Student: The target is a GreA/GreB C-terminal domain-containing transcription elongation factor from Eubacteriales: MHSSNELTSYAFRAILSHLVDMEERKNEIANEIFSDFSTLHDDFDCFIDNYLKKLEELIKMVKIVDKPSHEKLKSLNYLPYVIIGSTVHLENINNLNNYFFKIVNPYHTSNSKDNLSCLSALGKSLMLNKPGDIIKTKLNQDEDECLYKIKSIRYN

The starting binder has 64 residues: MSKKELEELKEKALDLMVERVMRLKKSGDPNFRPSLKQIIRDYRRAMREIERENKGDKKDEKKQ

Co-folded model of the target and the binder:
Amino acid sequence: MHSSNELTSYAFRAILSHLVDMEERKNEIANEIFSDFSTLHDDFDCFIDNYLKKLEELIKMVKIVDKPSHEKLKSLNYLPYVIIGSTVHLENINNLNNYFFKIVNPYHTSNSKDNLSCLSALGKSLMLNKPGDIIKTKLNQDEDECLYKIKSIRYN
Amino acid sequence: MSKKELEELKEKALDLMVERVMRLKKSGDPNFRPSLKQIIRDYRRAMREIERENKGDKKDEKKQ
């Protein structure tokens, strides 16, 4: 499942759209994001360039499945690492509770509690990590740090 | 240009770029090397092509 790297045509188009948007916006994001990015401008530029390189690598490695059967579709759109727009399945390794977060851009307007900004503390800790990685983090300010395993990453 | 017209232009350019990338990726072309720079260049070229077609249509409309 994790090693398939097989995408629907729709998901592949969406990732290319995301790549174009990030490239076209990278200078605007650096200039328009207010407090923390203006003080960490060089760190943000370094992250964005690395992220775009990872997107480029992803586009090269994935295979496109046209018109998948219903059964094949269940195994598609799993990614080798966390990107913006992906849904990350986390498991607390102590209590085995499961959590699903969709990673979103900082300018995303959705107010769903399951949407997680890529610039939040938790979102930053997840970005570009791989299935099987274990991350020590808090899910929110009110919770203790716990160990979470990335079970899967899927691009919807 | 309106915000709606710009978004429509971007969608058309994206479709053209995506079609090219998919065709070359599926063909197994040994000269196809999808890089970030080439993808962006293809997108921007598509944008310019659509804008040029739109201006050509406006000129033909004025002649009529």
């Amino acid at each position: 499942m994790h090693s398939s790297n097989e995408l629907t045509s729709y998901a592949f188009r969406a990732i290319l759209s995301h790549l174009v948007d990030m490239e076209e916006r990278k200078n605007e994001i650096a200039n328009e994001i207010f407090s923390d990015f203006s003080t960490l401008h060089d760190d943000f530029d370094c992250f964005i360039d690395n992220y775009l390189k990872k997107l480029e690598e992803l586009i090269k490695m994935v295979k496109i499945v046209d018109k998948p059967s219903h059964e094949k579709l269940k195994s598609l759109n799993y990614l080798p690492y966390v990107i913006i727009g992906s849904t990350v399945h986390l498991e607390n390794i102590n209590n085995l509770n499961n959590y699903f977060f969709k990673i979103v851009n900082p300018y995303h307007t959705s107010n769903s509690k399951d949407n997680l900004s890529c610039l939040s503390a938790l979102g930053k800790s997840l970005m570009l990590n791989k299935p099987g990685d274990i991350i020590k983090t808090k899910l929110n300010q009110d919770e203790d740090e716990c160990l979470y395993k990335i079970k899967s990453i899927r691009y919807n | 240009m309106s915000k709606k017209e710009l978004e429509e232009l971007k969608e058309k350019a994206l479709d053209l770029m995506v079609e090219r990338v998919m065709r070359l990726k599926k063909s197994g072309d040994p000269n196809f090397r999808p890089s970030l720079k080439q993808i962006i260049r293809d997108y921007r070229r598509a944008m310019r092509e659509i804008e040029r077609e739109n201006k050509g249509d406006k000129k033909d409309e004025k002649k009529q």

Where do they meet?

Tutor: The binder's first helix lies against the target's Phe12, Arg13, Leu16 and Ser17 and reaches the stretch from Ile59 to Ile64. Its second helix faces the target's Val20, Glu23, Glu24 and Glu56. All structures and outcomes here are computed, not measured.

Student: I'm thinking about histidine in place of the binder's Asp15. Worth it?

Tutor: Probably not; binding is predicted to fall. Asp15 forms a salt bridge with the target's Arg13, while histidine finds no steady partner. The binder's Glu11 also loses that arginine, and a new bridge from its Glu19 apparently cannot compensate.

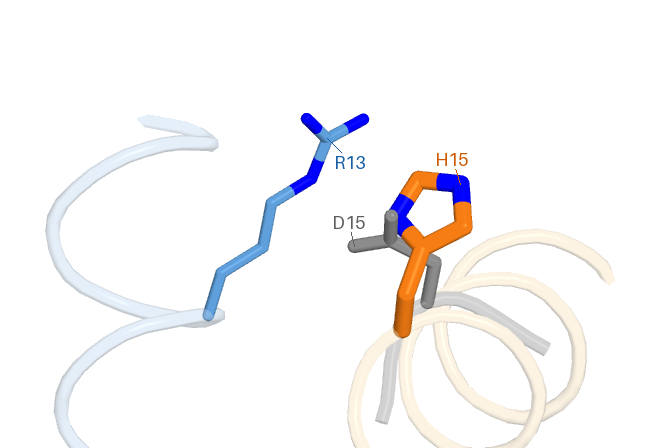
Histidine in place of Asp15 near the target's Arg13, with the old side chain gray, the new one orange and the target blue. The close-ups each come from a single predicted structure, whose polar contacts are dashed; only those that persist from model to model count as bonds in the text.

Student: Is arginine in place of Lys26 expected to enhance or reduce affinity?

Tutor: Neither is expected. Both positive side chains pair with the target's Asp66, so the starting design remains the current lead.

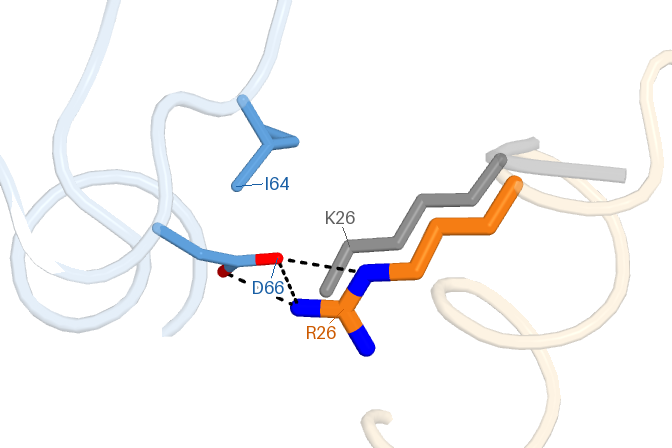
Arginine in place of Lys26, with the target's Ile64 and Asp66.

Student: Does lysine in place of Ile40 make binding worse?

Tutor: No, it is predicted to be better. Like isoleucine, lysine rests against the target's Val20 and Glu23, but it adds salt bridges to Glu23 and Glu56. A carbon chain with a positive tip seems to suit this acidic patch. This becomes the current lead.

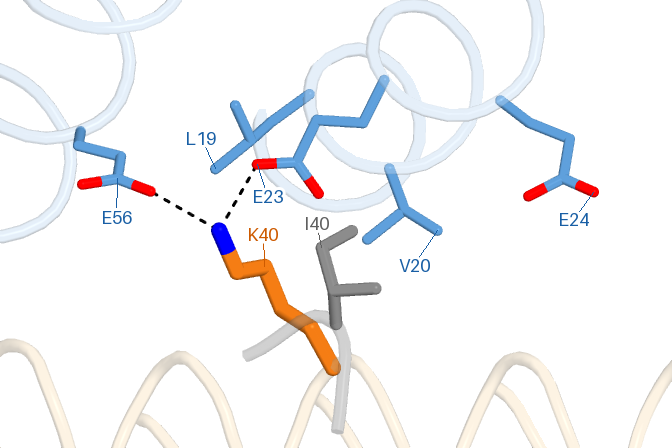
Lysine in place of Ile40, with the target's Leu19, Val20, Glu23, Glu24 and Glu56.

Student: Serine in place of Glu11 with arginine in place of Lys40: upgrade or downgrade?

Tutor: A sideways move, by prediction. Serine hydrogen-bonds to the target's Arg13 where glutamate made a salt bridge, and arginine preserves the bridges to the target's Glu23 and Glu56. Neither mutation is kept.

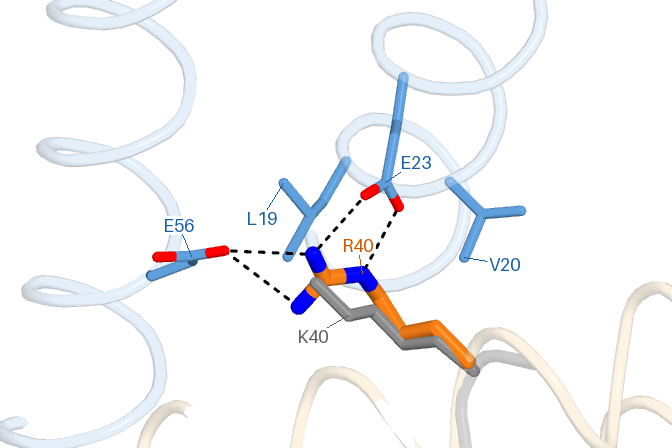
Arginine in place of Lys40, with the target's Leu19, Val20, Glu23 and Glu56.

Student: What would you anticipate from isoleucine in place of Leu14 and phenylalanine in place of Val21?

Tutor: A large predicted decline. Position 14 keeps the target's Ser17 but loses Arg13, position 21 keeps the target's Leu16 but loses Phe12, and the binder shifts. The ring may be too bulky, though either mutation could be responsible.

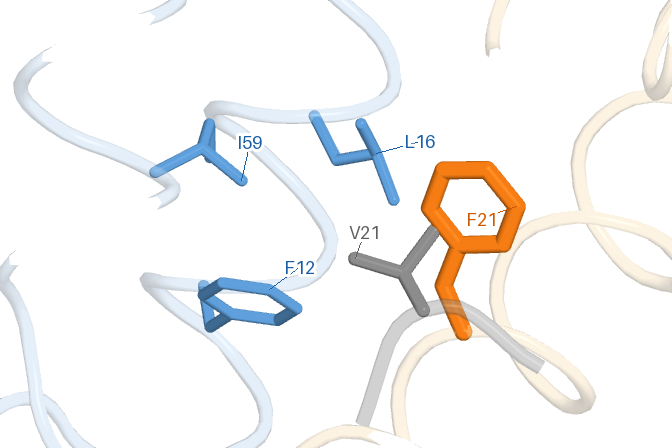
Phenylalanine in place of Val21, with the target's Phe12, Leu16 and Ile59.

Student: Claim: with alanine in place of Leu14, binding about equals the current lead's. True or false?

Tutor: False; it is predicted to be far worse. Leucine spans the target's Arg13 and Ser17, whereas alanine reaches only Arg13. A methyl group probably leaves too much of that surface uncovered.

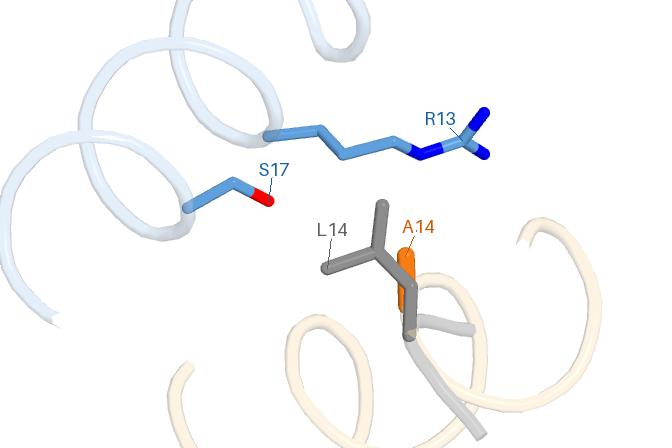
Alanine in place of Leu14, with the target's Arg13 and Ser17.

Student: Is tryptophan in place of Lys25 worth trying?

Tutor: Probably not; predicted binding falls sharply. Lysine lies against the target's Phe12 and Ile64 and hydrogen-bonds to the backbone of Ile59, Lys60 and Val62. A bulky ring is unlikely to reproduce that, but the variant has no reliable pose, so its contacts are unknown.

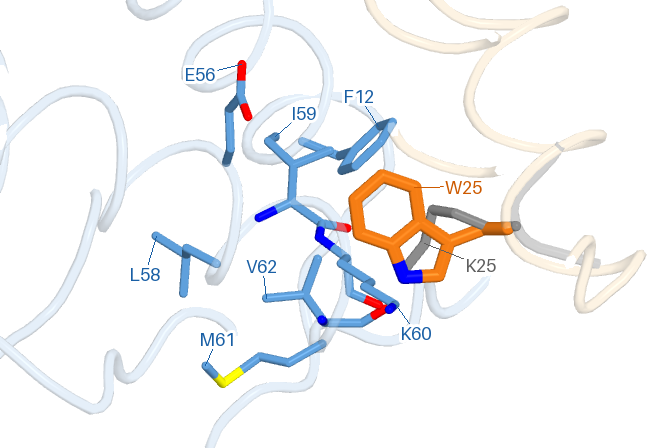
Tryptophan in place of Lys25, overlaid on the earlier design's pose, with the target's Phe12, Glu56 and Leu58 through Val62.

Student: Should tyrosine in place of Asp15 with isoleucine in place of Phe32 enhance or reduce affinity?

Tutor: A large reduction is expected. Tyrosine only grazes the target's Arg13, giving up the salt bridge, and isoleucine loses phenylalanine's contact with the target's Lys60. Both helices lose some hold, so the blame cannot be assigned.

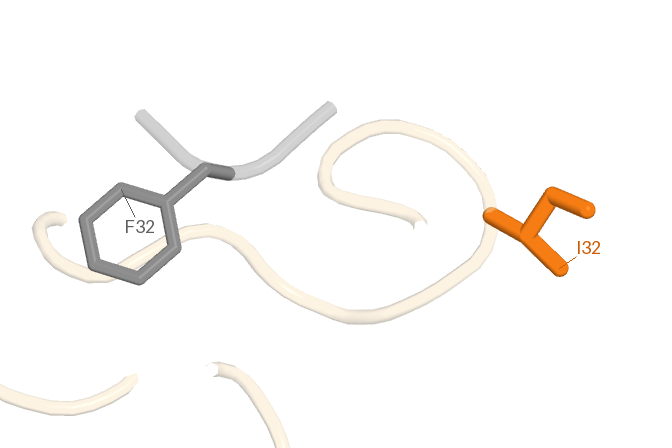
Isoleucine in place of Phe32, with the old binder overlaid on the new pose and no target residue near enough to draw.

Student: Is glycine in place of Leu14 with tyrosine in place of Asp15 worse than the current lead?

Tutor: Yes, far worse in the prediction. Leucine's packing and aspartate's salt bridge give way to glancing contacts with the target's Arg13 and, for tyrosine, Ser9. Glycine also tends to destabilize helices.

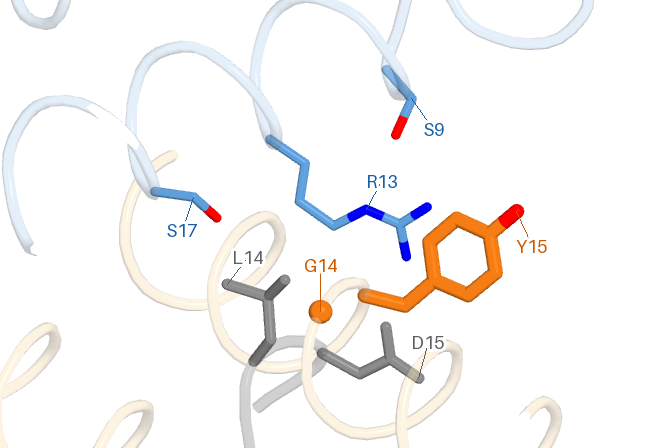
Glycine and tyrosine in place of Leu14 and Asp15, with the target's Ser9, Arg13 and Ser17.

Student: Is asparagine in place of Asp15 an upgrade or a downgrade?

Tutor: Neither, as modelled. A hydrogen bond to the target's Arg13 replaces the salt bridge. Given histidine and tyrosine, this suggests that a compact polar partner matters more than charge. Asp15 stays.

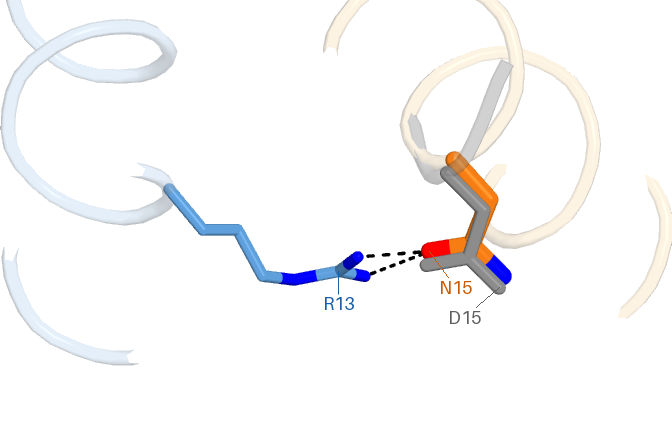
Asparagine in place of Asp15, with the target's Arg13.

Student: What would you anticipate from tyrosine in place of Arg33 and phenylalanine in place of Arg44?

Tutor: A predicted improvement. Arg33 bridged to the target's Glu56; tyrosine lies against Glu56 and Lys60. Arg44 touched the target's Val20 and bridged to Glu23; phenylalanine covers both, plus Glu24. Rings may do well on the carbon portions of these charged side chains, though neither mutation earns the credit alone. Both join Lys40 in the current lead.

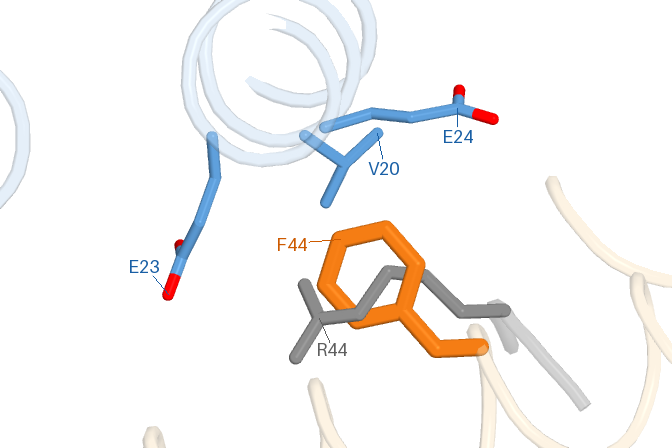
Phenylalanine in place of Arg44, with the target's Val20, Glu23 and Glu24.

Student: Claim: serine in place of Tyr33 with threonine in place of Tyr43 leaves binding about equal. True or false?

Tutor: False; predicted binding is worse. Serine loses the target's Lys60 and only brushes Glu56, while threonine still meets the target's Val20. Both are smaller than tyrosine, so reduced coverage is a plausible cause.

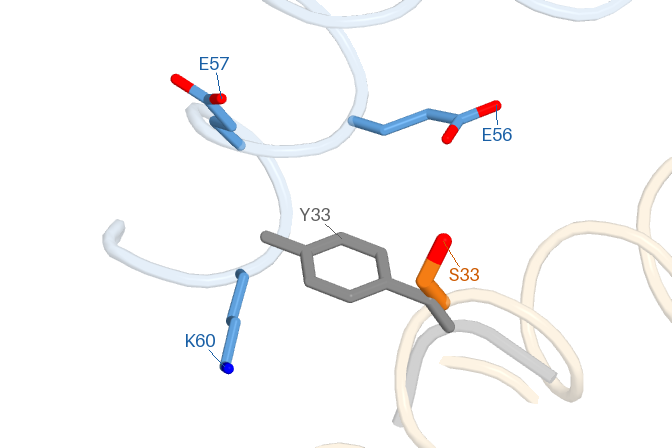
Serine in place of Tyr33, with the target's Glu56, Glu57 and Lys60.

Student: How about aspartate in place of Glu11 and leucine in place of Phe32? Worth it?

Tutor: Probably not; a drop is predicted. The shorter acid scarcely reaches the target's Arg13, losing the salt bridge, and leucine gives up the ring's contacts with the target's Ile59 and Lys60.

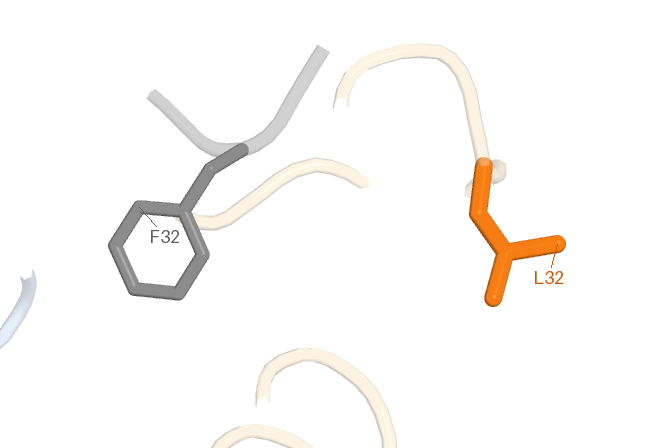
Leucine in place of Phe32, with the old binder overlaid on the new pose and no target residue near enough to draw.

Student: Would aspartate in place of Glu11 with lysine in place of Val21 enhance or reduce affinity?

Tutor: It is expected to reduce it greatly. Aspartate does bridge to the target's Arg13 here. Lysine keeps the target's Phe12 but leaves Leu16 for Ile64 and the Ile59 backbone, and the binder shifts. It may be intruding on the site of the binder's Lys25, which loses Phe12.

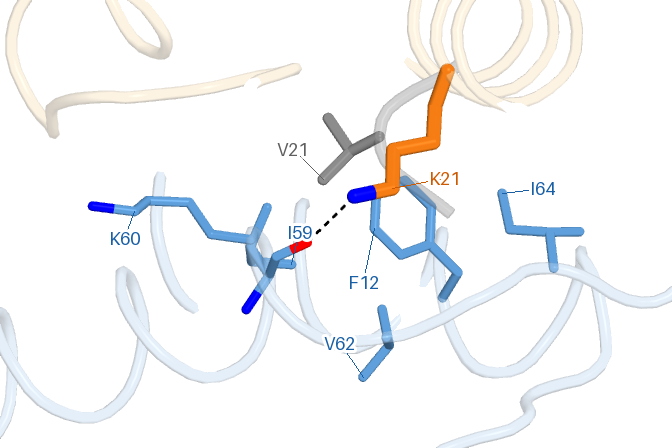
Lysine in place of Val21, with the old binder overlaid on the new pose and the target's Phe12, Ile59, Lys60, Val62 and Ile64.

Student: Is glutamate in place of Val18 with leucine in place of Phe32 worse than the current lead?

Tutor: Yes, it is predicted to be worse. Glutamate retains valine's contacts with the target's Phe12, Arg13 and Leu16 and adds a bridge to Arg13. However, leucine again loses its hold, and the binder's Tyr33 lets go too. Burying a charge may also cost something.

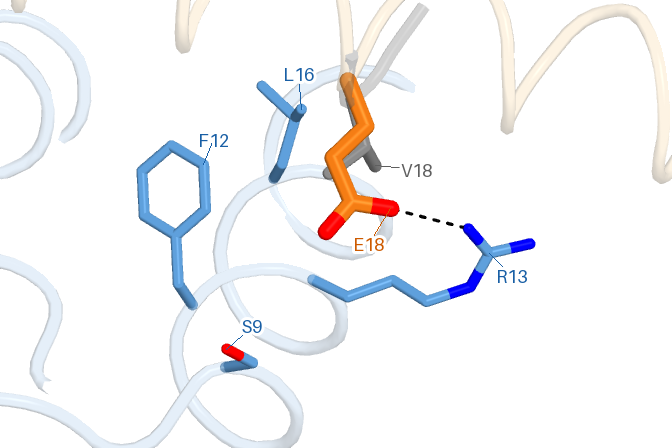
Glutamate in place of Val18, with the target's Ser9, Phe12, Arg13 and Leu16.

Student: Is threonine in place of Met17 an upgrade or a downgrade?

Tutor: A large predicted downgrade. Methionine covers the target's Leu16 and Val20, while threonine makes no lasting contact and the pose moves. It is probably too short and polar for this hydrophobic patch.

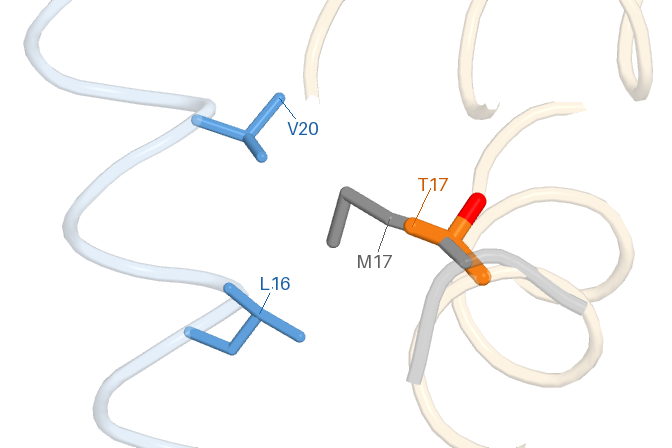
Threonine in place of Met17, with the target's Leu16 and Val20.

Student: Which design comes out best?

Tutor: The one carrying Tyr33, Lys40 and Phe44, which has a confidently modelled interface and is predicted to bind better than the start: MSKKELEELKEKALDLMVERVMRLKKSGDPNFYPSLKQIKRDYFRAMREIERENKGDKKDEKKQ

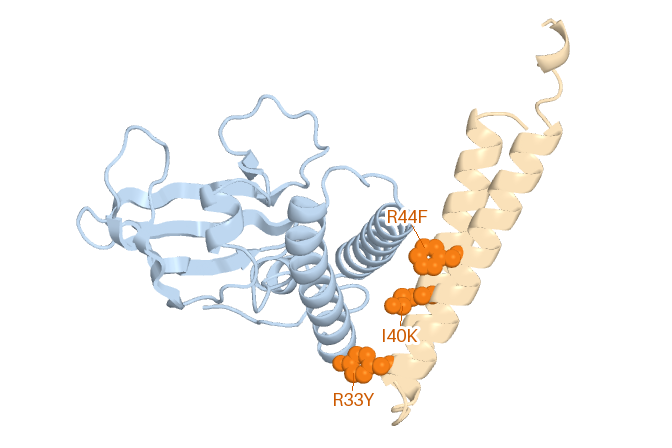
The final complex, target pale blue and binder pale orange, with side chains that differ from the start as orange spheres.

Student: So what does this target want from a binder?

Tutor: On the first helix, the predictions favor Leu14, Met17, Val18 and Val21 covering the target from Phe12 to Val20, with Lys25 reaching the target's backbone around Lys60. The target's Arg13 suits polar partners, such as glutamate at binder position 11 and aspartate or asparagine at 15.

On the second helix, they favor a long positive side chain at 40 for the target's Glu23 and Glu56, and rings at 32, 33, 43 and 44, although those were only changed in paired mutations. They argue against shrinking 14 or 17, putting rings at 15 or 25 and, less certainly, adding bulk or charge at 21.